Interviewer: What is the target?

Designer: A phage gp6-like head-tail connector protein from Halopseudomonas xinjiangensis, paired here with an 86-residue minibinder.

Interviewer: The target sequence is MLITIEAAKAHLQMDHNDADAEITQLATEASLLVLDYLKKPAIEWQDEAGLPINVPGPVSVAVKLVLGEIFKNREAAADPLSLSVVRLLDRLREPTFA

The starting binder is SMSLEEQEEYLEQRIIRLEAAFESWLQQFQITLNMHERQKAKGSSQSLVDFLADYAVYFIQAMERVIRNRAIVQQQLAEVRRRMNQ

The predicted pose of the binder on its target:
Amino acid sequence: MLITIEAAKAHLQMDHNDADAEITQLATEASLLVLDYLKKPAIEWQDEAGLPINVPGPVSVAVKLVLGEIFKNREAAADPLSLSVVRLLDRLREPTFA
Amino acid sequence: SMSLEEQEEYLEQRIIRLEAAFESWLQQFQITLNMHERQKAKGSSQSLVDFLADYAVYFIQAMERVIRNRAIVQQQLAEVRRRMNQ
């Protein structure tokens, strides 16, 4: 999970705790989709407890945007990695050579 | 240097953090397994399915590290408590 539960709830404008388990699940799934796109394990961005640490701003924003899409369209088959998210993440993909 | 009482408190707080860490990794492991099964069932790309399986292994390894670290800290705490009773 590359964002905190608090950041996830703030992004979804949720002011209660009744869905914290669902939000944690969706935020973790959003994080895994972003990590898969980057072809990168999150080892440098998670602390000893698997909480976010030193996460680049573009990665944090991408996870929030993917979370918003998943939350809005939990049954939808649409790709939550929008063109806007992909363009943001492409700045973090390593060059193909060296 | 820390007193024995300060060492005891530090080690007790360390155990609390390690137990919370184990629960956090376990939750992420369970979510990843469930996601892996859902993505397989809906026919998602083999690349995503394989990535999720690899990530599940990463979460198991993280839990193993936490278990080992907690055992070490528990031994240190027992030793501090033994010294406090002398």

Where is the site?

Designer: Two binder helices meet the target's helical surface from T24 to D36, its following stretch through L51, and its M1. Structures and outcomes here are computed, with a modelled interface score judging each variant in place of an experiment.

Interviewer: What does W25F do, in the binder's first helix?

Designer: It brings a predicted loss. Tryptophan lies against target Q46, E48, A49 and G50 and hydrogen-bonds to the E48 backbone. Phenylalanine, smaller and without a ring NH, loses that bond and the Q46 contact, which probably explains the drop.

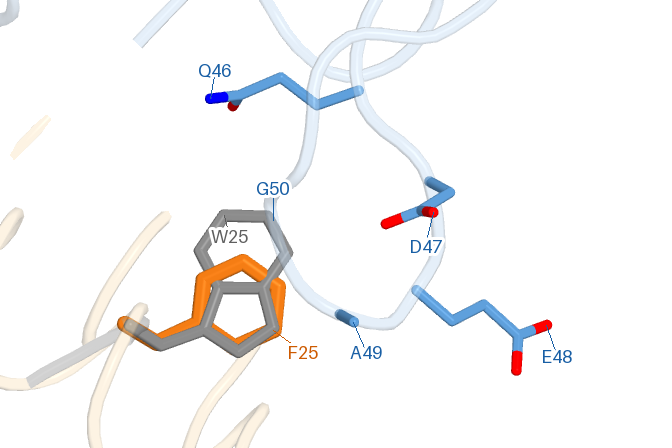
W25F near target Q46 to G50, with the old side chain gray, the new one orange and target residues blue. Here and below, any dashes link polar atoms that lie close in one sampled model; the description keeps to bonds found in a majority of the models.

Interviewer: And I31Y with Y55G, one swap in each helix?

Designer: Predicted affinity is far lower, and the binder cannot be placed reliably. In the baseline, I31 rests on target T24, Q25 and T28, while Y55 covers target L32, L35, P41 and A42 and bonds to the A42 backbone. Crowding at 31 or a cavity at 55 could be responsible.

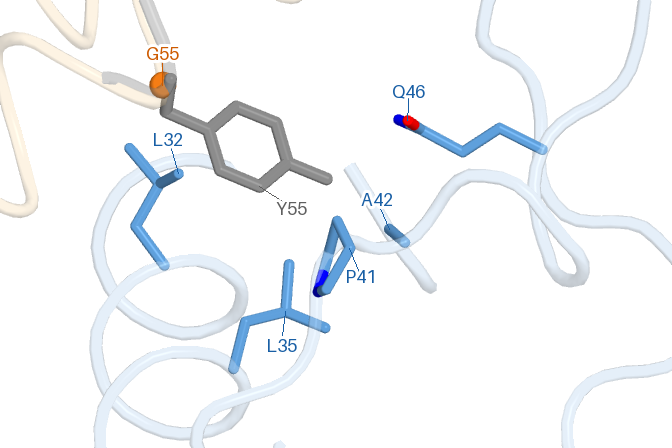
Y55G laid onto the earlier design's pose, near target L32, L35, P41 and A42.

Interviewer: What about L48A and Y55F, both in the second helix?

Designer: A large predicted loss, again with an uncertain pose. Alanine shortens a side chain that meets target L33 and D36, and phenylalanine lacks the hydroxyl for bonding to target A42. Either may matter.

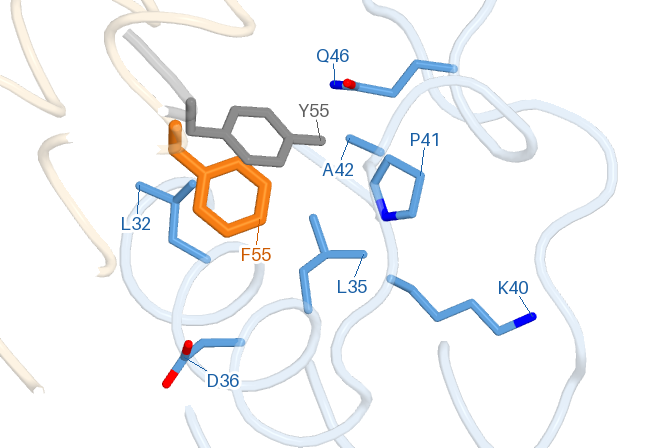
Y55F with target L32, L35, P41 and A42.

Interviewer: N69Q, farther along that helix?

Designer: The score is essentially unchanged, so the baseline stands. Asparagine only grazes target E48 and glutamine finds no lasting partner, suggesting a peripheral position.

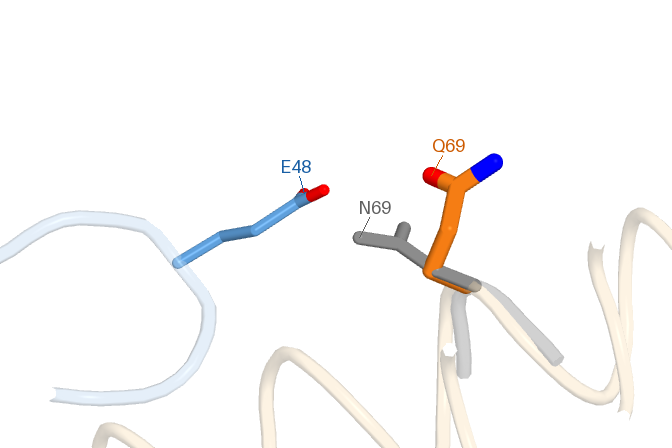
N69Q and target E48.

Interviewer: How does R38Y fare with Y55W?

Designer: It is inferior by the score. Tyrosine gives up the salt bridge from R38 to target E29. Tryptophan extends to target I43 but drops the A42 backbone bond, and binder S47 loses its bond to target K39. The extra bulk seems not to repay those polar contacts.

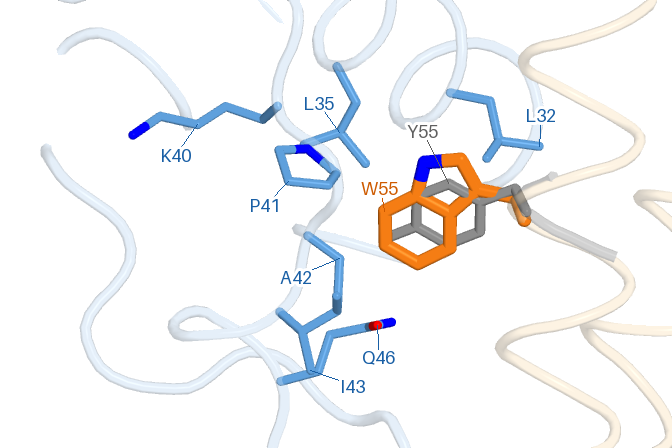
Y55W among target L32, L35, P41, A42 and I43.

Interviewer: M35G with L48I?

Designer: Predicted affinity falls sharply, with no dependable pose. M35 lies across target E29, L32 and L33. Glycine removes that cover and tends to destabilize helices, while isoleucine changes the shape facing target L33 and D36. Their effects cannot be separated.

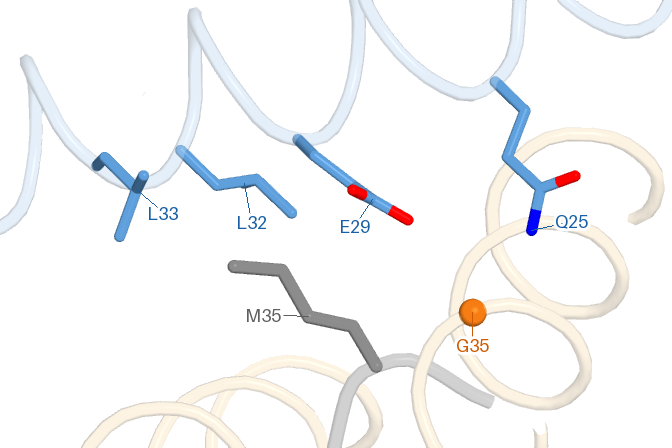
M35G opposite target E29, L32 and L33.

Interviewer: L18N with Q28L, in the first helix?

Designer: It comes out about level and is not kept. L18 only brushes target E48, and asparagine makes no stable contact. Leucine at 28 trades hydrogen bonds to target M1, Q46 and G50 for packing against G50, and binder W25 and Y55 each shed some packing. The contacts don't explain why this costs so little.

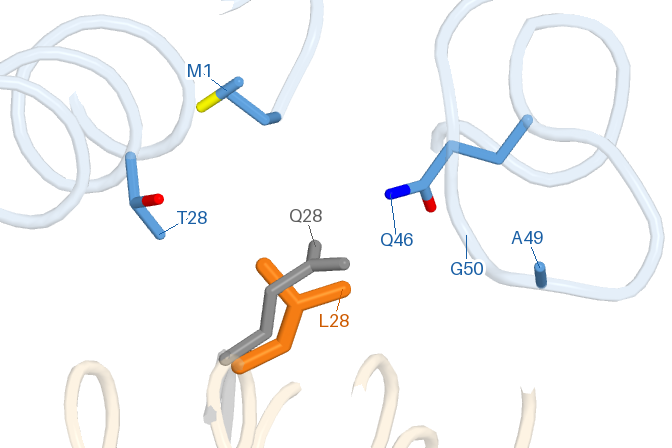
Q28L near target M1, Q46 and G50.

Interviewer: What happens with Y55H?

Designer: A predicted gain, and it becomes the baseline. Histidine keeps the backbone bond to target A42 and touches target L32, though no longer L35 or P41. Binder F51 now reaches target L32 too. A compact ring may preserve the bond while letting its neighbour settle closer.

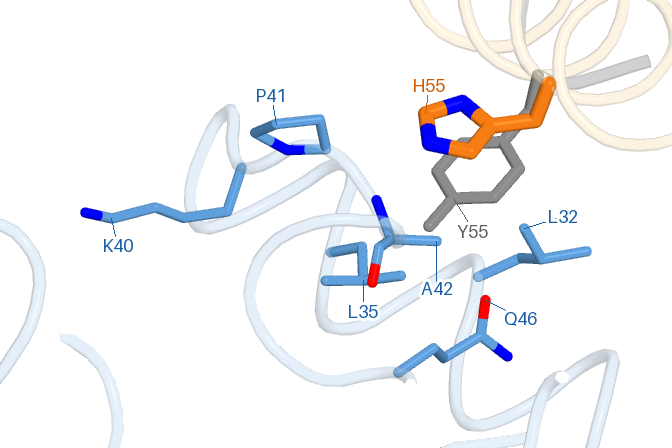
Y55H with target L32, L35, P41 and A42.

Interviewer: Then I31V with F59R?

Designer: That is far inferior by the score. The shorter valine loses target T24, while arginine, like F59, just skims target L32 and Q46. Binder L48 leaves target L33, F51 leaves target L32, and H55 loses its backbone bond, so the pair appears to loosen the interface broadly.

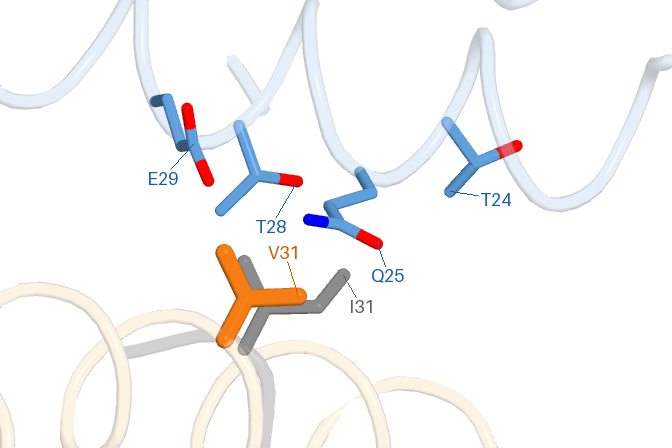
I31V facing target T24, Q25 and T28.

Interviewer: M35I and F51Q?

Designer: The predicted loss is large, and the pose becomes unreliable. Baseline F51 sits against target L32, L35, D36 and K40. Polar glutamine may cover those leucines poorly, and branched isoleucine may not match methionine's reach toward target L33.

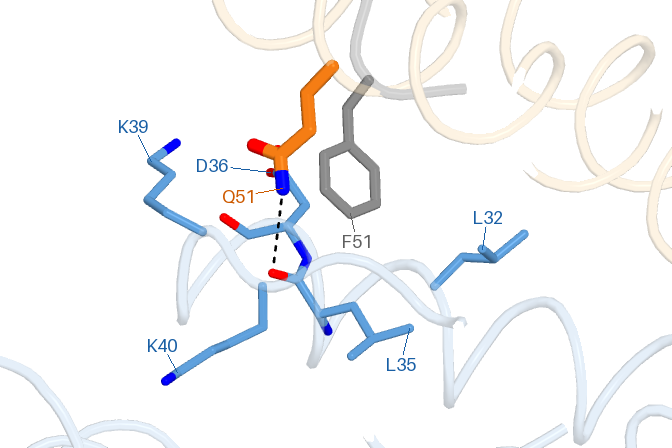
F51Q near target L32, L35, D36 and K40.

Interviewer: R38V with F51E?

Designer: Predicted affinity is much lower. Valine cannot form the salt bridge to target E29. Glutamate abandons the target leucines and puts negative charge beside target D36, which likely repels it. Binder H55 picks up target L35, apparently too little to compensate.

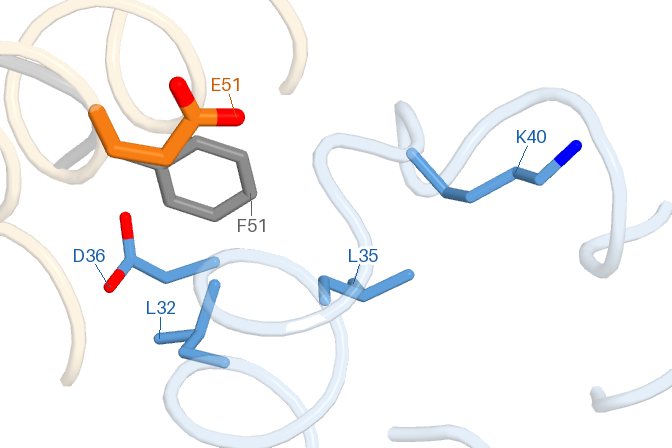
F51E with target L32, L35, D36 and K40.

Interviewer: What of M35F and L48F?

Designer: The pair is superior by the score, and both enter the baseline. F35 still meets target E29, L32 and L33, and F48 still meets target L33 and D36, although binder S47 loses its bond to target K39. Broader rings plausibly cover the area around L33 better, but neither swap is tested alone.

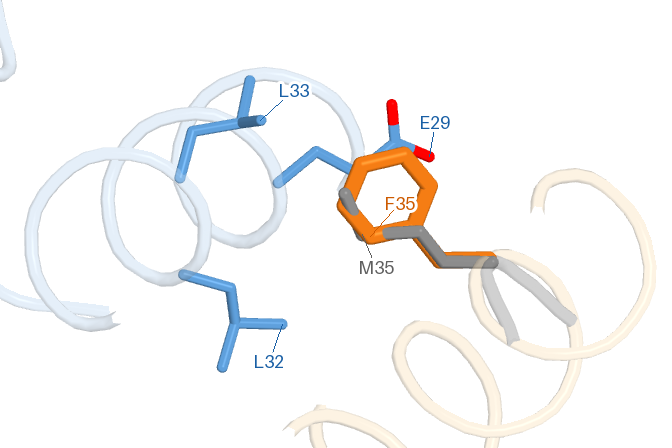
M35F against target E29, L32 and L33.

Interviewer: S24N with Q27L?

Designer: Predicted affinity is higher, and both carry forward. Asparagine retains serine's hydrogen bond to the target A49 backbone and also reaches that of G50. Leucine meets target T24 as glutamine does, with a more hydrophobic surface. Either change could contribute.

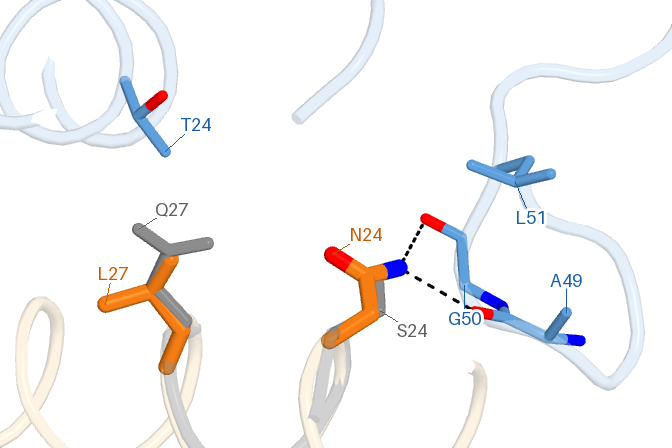
S24N and Q27L with target T24, A49 and G50.

Interviewer: Q30M with F59L?

Designer: There is no clear predicted change, and the baseline holds. Neither residue at 30 engages the target consistently, and leucine gives up only a glancing touch on target Q46. Binder T32 and F35 lose some packing and H55 its backbone bond, so the contacts alone don't account for the tie.

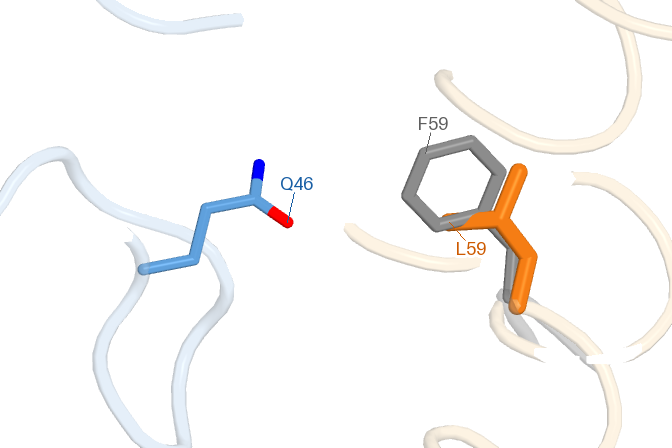
F59L and target Q46.

Interviewer: F51H with F59G?

Designer: This one gives a predicted loss. Histidine stays against target L35 and D36 and adds a bond to the D36 backbone, while glycine makes no lasting contact. Binder Q28 shifts from target Q46 and G50 to T28, and binder Y58 slips off target A42. A more polar ring or a more flexible helix might cause this.

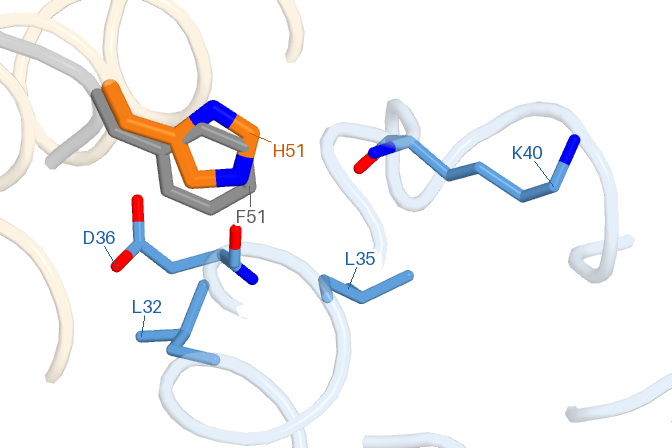
F51H near target L32, L35, D36 and K40.

Interviewer: And N24H with F48N?

Designer: By the score it is markedly inferior. Histidine packs against target G50 and bonds to its backbone but loses the A49 bond. Asparagine bonds to target D36 but leaves L33. Binder Q28 again turns to target T28, and binder F59 gains target A42. The new contacts seem a poor exchange for the old.

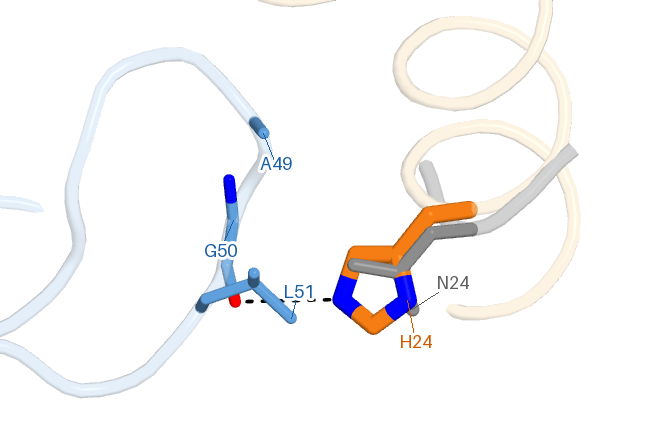
N24H beside target A49, G50 and L51.

Interviewer: Which design is best overall?

Designer: The one carrying S24N, Q27L, M35F, L48F and Y55H. It shows a large predicted gain over the start and a confidently modelled interface.

Its sequence is SMSLEEQEEYLEQRIIRLEAAFENWLLQFQITLNFHERQKAKGSSQSFVDFLADHAVYFIQAMERVIRNRAIVQQQLAEVRRRMNQ

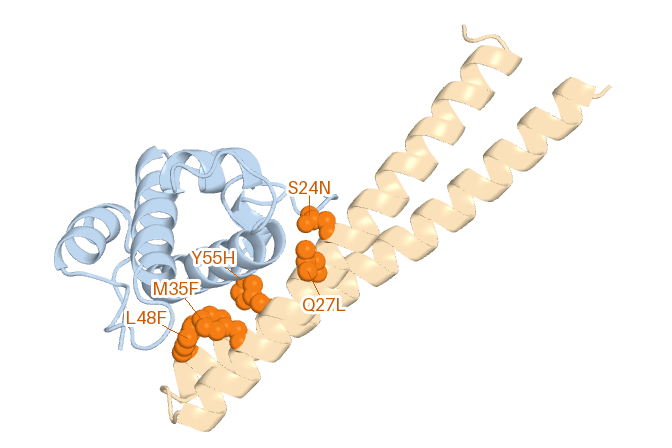
The whole final complex, with the target pale blue, the binder pale orange and side chains that differ from the start as orange spheres.

Interviewer: So what does this target want from a binder?

Designer: The predictions favor hydrophobic cover over target L32, L33 and L35, supplied by binder F35, F48, F51 and L52, with L27 and I31 near target T24. Around that core they favor side chains that bond to the target's backbone: N24 to A49 and G50, W25 to E48, and the compact H55 to A42. Binder R38 supplies a positive partner for target E29. Binder positions 18, 28, 30 and 69 appear more tolerant.

The predictions argue against phenylalanine at 25 and, less directly because the evidence comes from paired swaps, against shrinking 31, 35, 48 or 55, removing the charge at 38, or placing polar side chains at 48 or 51, especially an acid beside target D36.